A binder at this site faces a mixed chemical problem: it must cover hydrophobic side chains on the target's strands while accommodating the charged and polar groups around them. The target is a HigB family toxin from a type II toxin-antitoxin system of Marinobacter, and the binder is a nanobody.

Target sequence: MRLVGRERVSSSNIGDPSAQAWLSVWMSEISEAQWSSPCDLLDHYPSAQDQGNGMFLFSIGDRGLYLEVLISFSQKIACILHISESNES

Starting nanobody: EVQLQASGGGLVQAGGSLRLSCAASRSVSDFIFFGWYRQAPGKQRELVASILGGDNTYYPDSVKGRFAISRDNAENTVYLQMNSLKPEDTAVYYCNTYDDGDQEFWGQGTQVTVSS

Backbone model:
Amino acid sequence: MRLVGRERVSSSNIGDPSAQAWLSVWMSEISEAQWSSPCDLLDHYPSAQDQGNGMFLFSIGDRGLYLEVLISFSQKIACILHISESNES
Amino acid sequence: EVQLQASGGGLVQAGGSLRLSCAASRSVSDFIFFGWYRQAPGKQRELVASILGGDNTYYPDSVKGRFAISRDNAENTVYLQMNSLKPEDTAVYYCNTYDDGDQEFWGQGTQVTVSS
């Protein structure tokens, strides 16, 4: 897929090396992915959350962090929006 | 390089409407992402509307049904129609794009103030 927004990962100041490694692998996998539907995505990332209208949350390992991504399957585009923290705030 | 010029902000009463414009220095039909963000004082910048690729639109629940993003290729402009405005919509609004070379650009902000 065409991946944009990589710099939003770089600028997030995540100091955890394992989270950075996960994100590096994720960016490589999404860039090479040829997913045609949400089902194809969920087969590869079963824990991803489909928020509707192309919005997906990807759990960054088991760290309570989420990668927010907009995806167009018809155009094969993924746009990284934000890294959020899954806490009860 | 892409230049983005956001305009159309102002003061409006609660329940009112505004239309923001983001004029681009290049054809908007070539861009792969347009986003409208807002930032209130002391808060993080948040996405309020986007177009991904052709016409895949997204809105967070806080504005869904009230805001509408659109693109006018003839005018090289992206719009944000804001209806049923609330005081909590008060913020500086920014437009953002990724061009056909995957490069990010931001416009300068336009202030929207909604009085109660």

All structures and binding effects described here are computed, and none is measured. Numbering runs sequentially along each chain, without an antibody scheme. Substitutions are always in the binder, and target residues are marked as such. Each mutant is built on and compared with the template, the best design so far.

What does N96Y+D99S+G101S do in CDR3? N96 hydrogen-bonds to target R8, while D99 and G101 only graze target R2.

Result: Predicted affinity decreases sharply. Y96 makes little contact, neither serine holds the target, and nearby Y98 loses its grip on target R8. The larger ring may disturb the arrangement around that arginine.

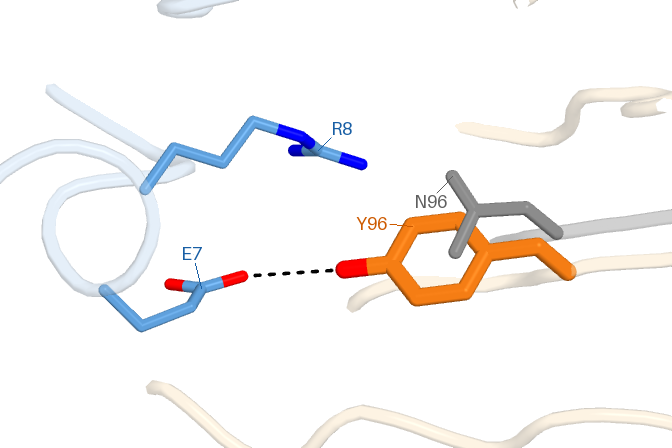
N96Y beside target E7 and R8, with the old side chain gray, the new one orange and target residues blue. Only one of the repeated predictions is pictured each time, with dashes for its possible hydrogen bonds; the description keeps to bonds found in a majority of the models.

How does G54N+Y58Q+N96Y fare? The G54 backbone hydrogen-bonds to target Q75, Y58 rests on target M55 and L70, and N96 bonds to target R8.

Result: The modelled interface deteriorates severely, and no reliable binding mode emerges. Lost aromatic packing at position 58 is one possible cause.

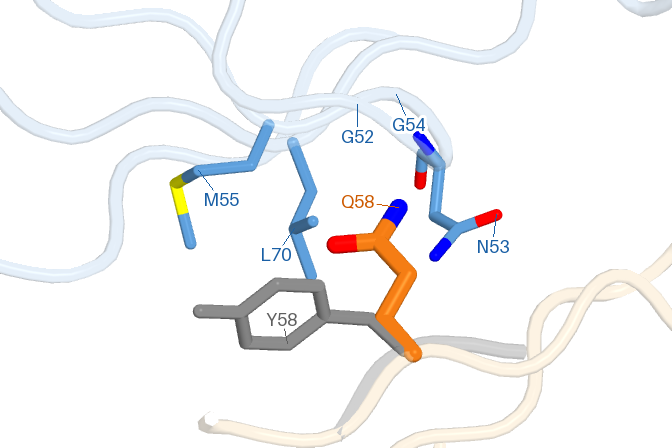
Y58Q, overlaid on the template's pose, near target M55 and L70.

What follows from S50Y+T57P+D102Y? S50 and T57 brush target L70 and N53, respectively, while D102 contacts target V4 and forms a salt bridge with target R2.

Result: This mutant is predicted to destabilize the complex greatly, and its placement is uncertain. Charge loss, added bulk or a backbone constrained by proline could each contribute.

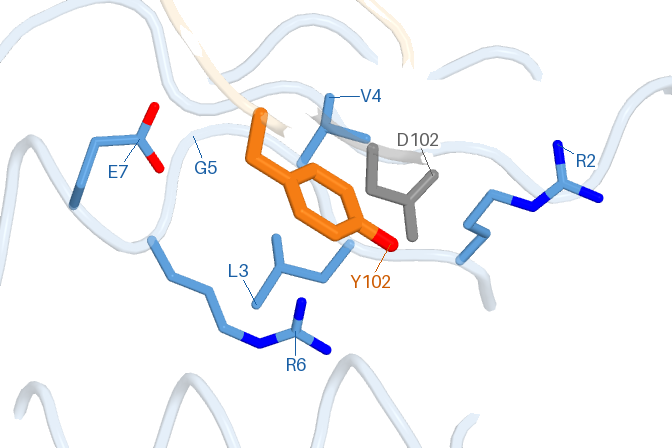
D102Y beside target R2, V4 and R6.

How does the interface respond to I32V+G53Y+G54S? I32 lies against target R2, V4 and I77, G53 skims target Q75 and I77, and the G54 backbone bonds to target Q75.

Result: Predicted affinity decreases steeply. V32 leaves target R2, Y53 meets target I77, and S54 hydrogen-bonds to target S72. D102 switches its salt bridge from target R2 to R6, and Y98 loses its bond to target E7. These mixed changes do not clearly explain the decline.

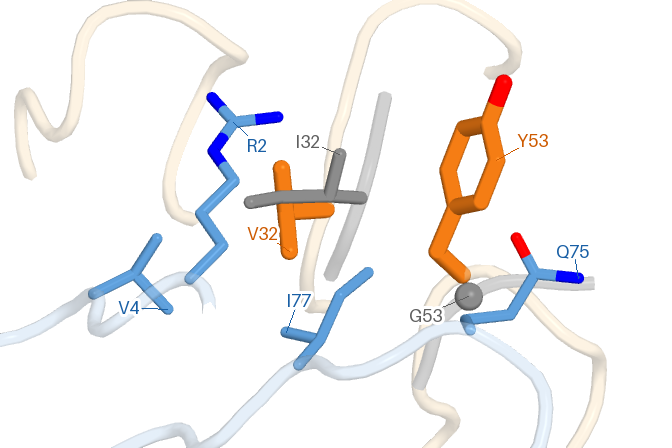
I32V+G53Y with target R2, V4, Q75 and I77.

What happens with N56T+D100Y+E104H? N56 touches target S72, and the D100 backbone bonds to target R2. E104 pairs with target R8 and sits near the like-charged target E7.

Result: The modelled interface improves, and this mutant becomes the template. T56 meets target L70, Y100 adds packing to its backbone bond with target R2, and H104 rests on target E7. D55 gains hydrogen bonds to target S72 and S74, while D102 gives up its salt bridge with target R2. The added packing and bonding plausibly help, though no substitution can be credited alone.

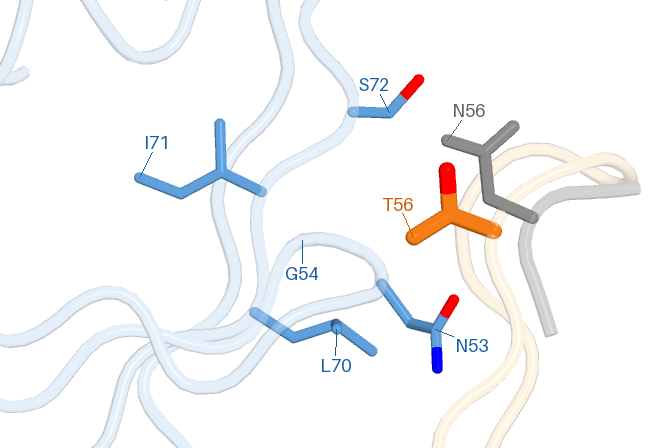
N56T near target L70, I71 and S72.

What is the effect of L52V+D55H+H104K? L52 nestles among target L70, I71, S72, I77 and C79, D55 bonds to target S72 and S74, and H104 touches target E7.

Result: Predicted affinity decreases greatly. V52 retains only target L70 and I77, and H55 has no lasting contact. A new salt bridge from K104 to target E7 apparently cannot offset these CDR2 losses.

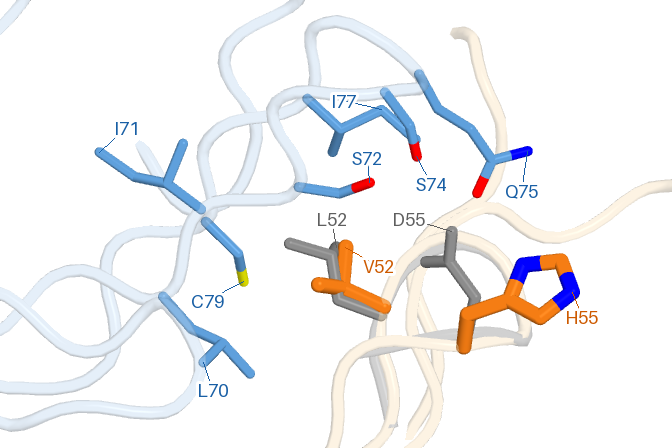
L52V+D55H with target L70, S72, S74 and I77.

Where does I32R+N96Q+D102E lead? I32 contacts target R2, V4 and I77, and N96 bonds to target R8. D102 now touches target V4, bonds to the target G5 backbone and pairs with target R6.

Result: The modelled interface deteriorates badly, leaving no dependable pose. R32 may be repelled by target R2, and the longer side chains at 96 and 102 may misplace their polar groups.

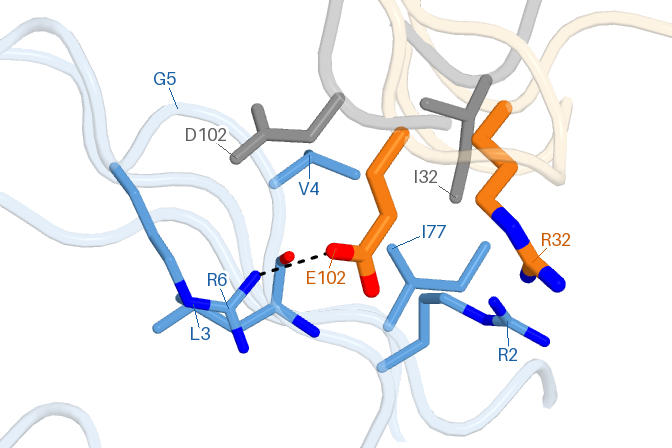
I32R+D102E near target R2, V4, R6 and I77.

What does F33D+D55G+H104E do? F33 covers target C79 and L81, D55 bonds to target S72 and S74, and H104 lies against target E7.

Result: The combination is predicted to destabilize the complex strongly, and its geometry is unresolved. A carboxylate is probably a costly replacement for a ring on hydrophobic surface, and glycine has no side chain for bonding.

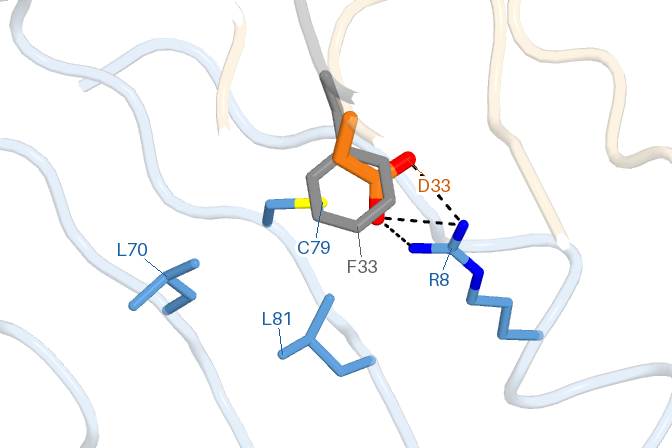
F33D beside target C79 and L81.

How does I32E+Y98W+H104Y compare? I32 touches target R2, V4 and I77, and H104 touches target E7. Y98 lies along target V4, G5 and R8, hydrogen-bonding to the arginine.

Result: A large decrease in predicted affinity follows. E32 trades its packing for a salt bridge with target R2. W98 and Y104 still pack, but neither W98 nor N96 bonds to target R8. Lost nonpolar contact and hydrogen bonding probably outweigh the new charge pair.

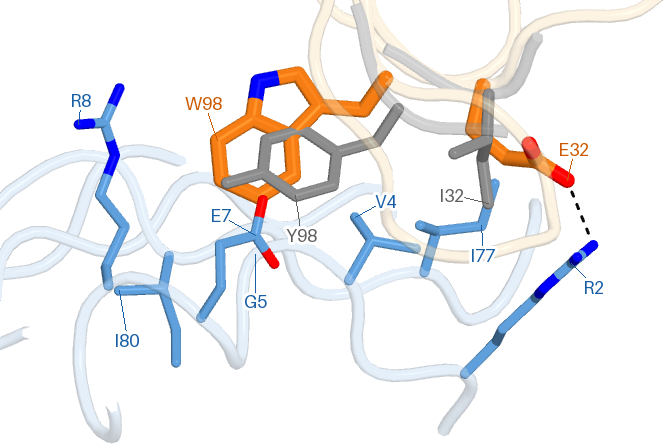
I32E+Y98W with target R2, V4, E7 and R8.

What comes of I32V+G53Q+D102E? I32 contacts target R2, V4 and I77, the G53 backbone now bonds to target Q75, and D102 engages target V4, G5 and R6.

Result: The modelled interface deteriorates markedly. V32 keeps target V4 and I77, Q53 leans on target Q75, and E102 retains only the salt bridge to target R6. D55 also loses its hydrogen bonds, suggesting a poorer fit in both CDR2 and CDR3.

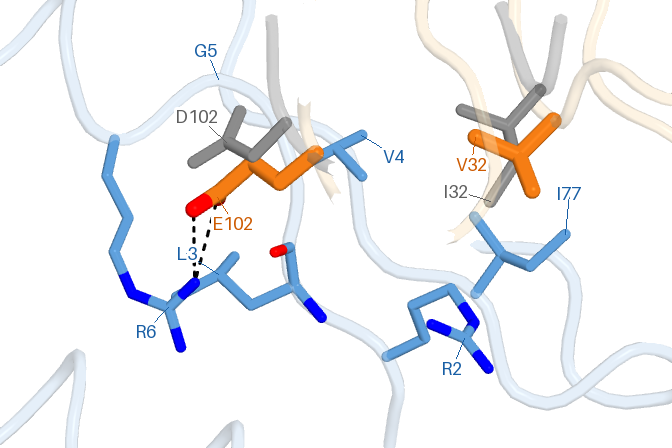
I32V+D102E near target V4, G5, R6 and I77.

What changes with G54S+Y58F+D102L? G54 grazes target Q75, Y58 covers target M55 and L70, and D102 holds target V4, G5 and R6.

Result: Predicted affinity decreases sharply, without a trustworthy pose. Leucine cannot reproduce the polar interactions of D102, which may matter, but the other substitutions could share responsibility.

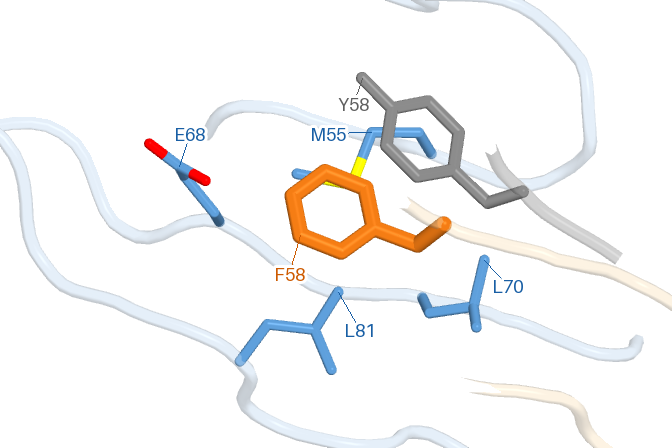
Y58F beside target M55, E68, L70 and L81.

How does I32E+F33L+Y98Q fare? I32 meets target R2, V4 and I77, F33 meets target C79 and L81, and Y98 meets target V4, G5 and R8.

Result: These substitutions are predicted to destabilize the complex severely. The nanobody cannot be placed reliably, perhaps because so much nonpolar surface disappears at once.

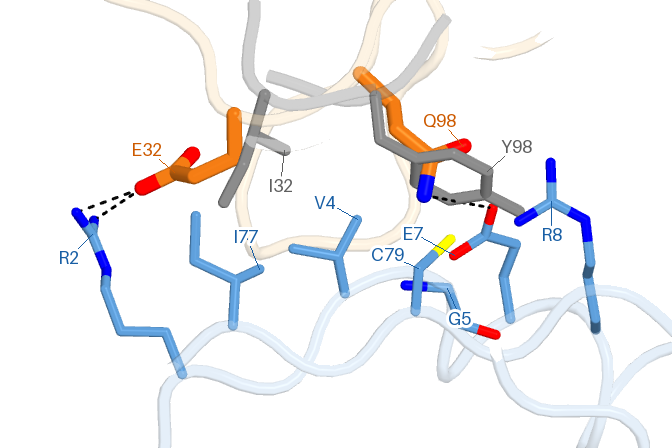
I32E+Y98Q with target R2, V4, R8 and I77.

What does I32V+F33L+G53P bring? I32 and F33 together span target R2, V4, I77, C79 and L81, and the G53 backbone bonds to target Q75.

Result: Predicted affinity decreases. V32 and L33 keep those partners except target R2, and P53 lies against target Q75 and I77. The hydrogen bonds from positions 53 and 55 vanish, so proline may be reshaping CDR2.

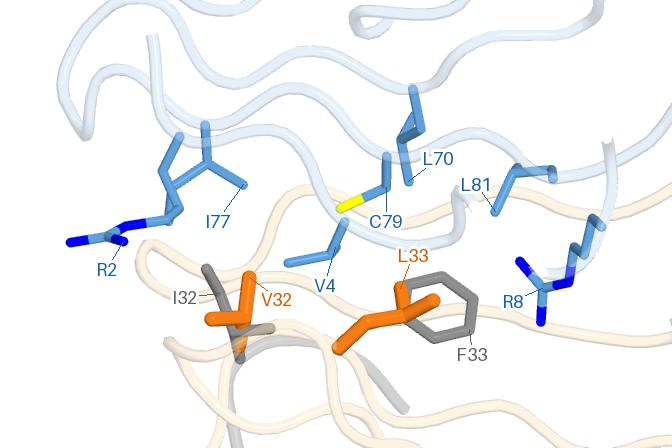
I32V+F33L near target V4, I77, C79 and L81.

What happens with G53H+T56S+D102K? G53 bonds to target Q75, T56 touches target L70, and D102 contacts target V4, G5 and R6.

Result: The modelled interface deteriorates greatly, with no settled binding mode. One likely contributor is lysine's positive charge beside target R6.

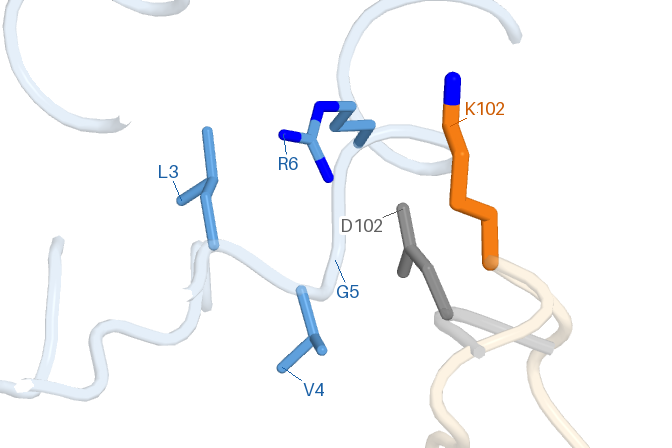
D102K, overlaid on the template's pose, near target V4, G5 and R6.

What is the effect of S50D+L52M+T56E? S50 skims target L70, T56 rests on it, and L52 contacts target L70, I71, S72, I77 and C79.

Result: Predicted affinity decreases steeply, and the contacts are too uncertain to read. Placing carboxylates near target L70 probably costs them hydration without offering a partner.

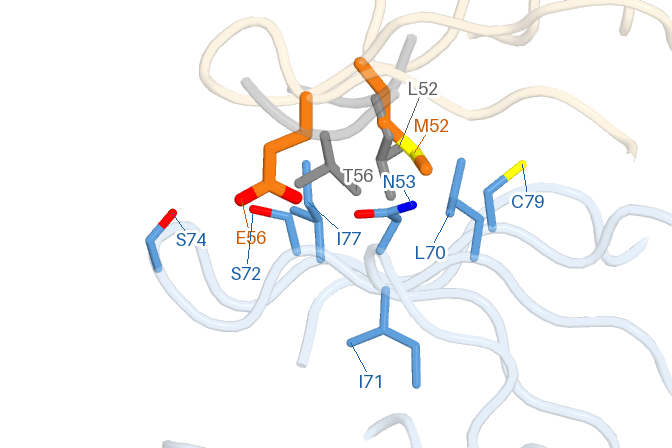
L52M+T56E, overlaid on the template's pose, near target L70, S72 and I77.

How does I32V+F33Y+H104E compare? I32 touches target R2, V4 and I77, F33 covers target C79 and L81, and H104 meets target E7.

Result: Predicted affinity is essentially unchanged, and the template stays. V32 and Y33 preserve the hydrophobic contacts. E104 regains its salt bridge to target R8, possibly offset by repulsion from target E7.

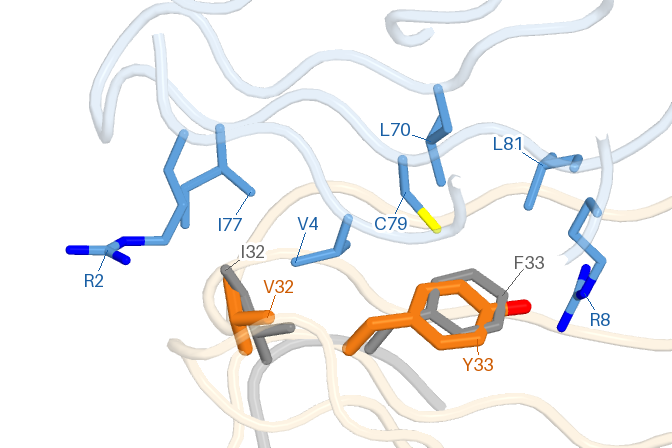
I32V+F33Y with target V4, I77, C79 and L81.

What follows from I32V+G54D+T56I? I32 contacts target R2, V4 and I77, binder G54 brushes target Q75, and T56 touches target L70.

Result: This mutant is predicted to stabilize the complex and becomes the template. V32 keeps target V4 and I77, D54 packs against target Q75 and bonds to it through the backbone, and I56 spreads over target G54, L70 and S72. Broader CDR2 contact is the likely reason, although the individual effects are not separated.

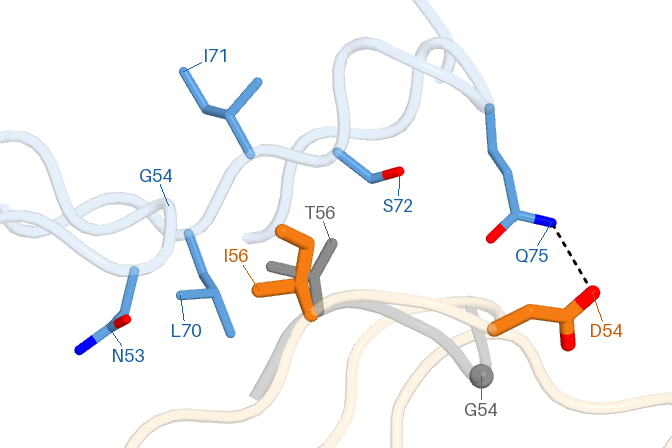
G54D+T56I near target G54, L70, S72 and Q75.

The best design overall carries I32V+G54D+N56I+D100Y+E104H. Its predicted affinity is far above that of the starting nanobody, and its interface is modelled with moderate confidence.

Final nanobody: EVQLQASGGGLVQAGGSLRLSCAASRSVSDFVFFGWYRQAPGKQRELVASILGDDITYYPDSVKGRFAISRDNAENTVYLQMNSLKPEDTAVYYCNTYDYGDQHFWGQGTQVTVSS

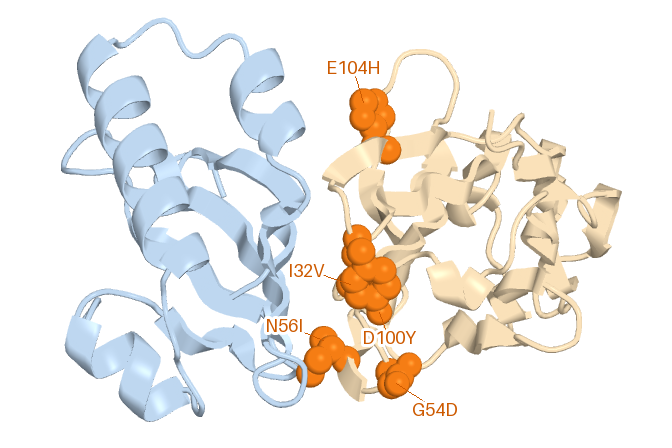
The final complex, with the target pale blue, the binder pale orange and side chains that differ from the start as orange spheres.

The predictions favor nonpolar coverage of the target's strands: valine or isoleucine at binder position 32 against target V4 and I77, an aromatic ring at 33 over target C79 and L81, and L52, I56 and Y58 around target L70.

Around that core, they favor closely fitted polar groups. D54 and D55 engage the target's S72, S74 and Q75, while Y37, N96 and Y98 hydrogen-bond to target R8. The short acid D102 reaches both target G5 and R6, Y100 lies on target R2, and H104 rests on target E7.

Because substitutions come in groups, the warnings are inferences. The predictions disfavor charges at binder positions 32, 33 and 56, replacing G53 or D55, enlarging N96, and exchanging Y98 or D102, even for similar residues. They also disfavor gaining a salt bridge at the expense of packing and existing hydrogen bonds.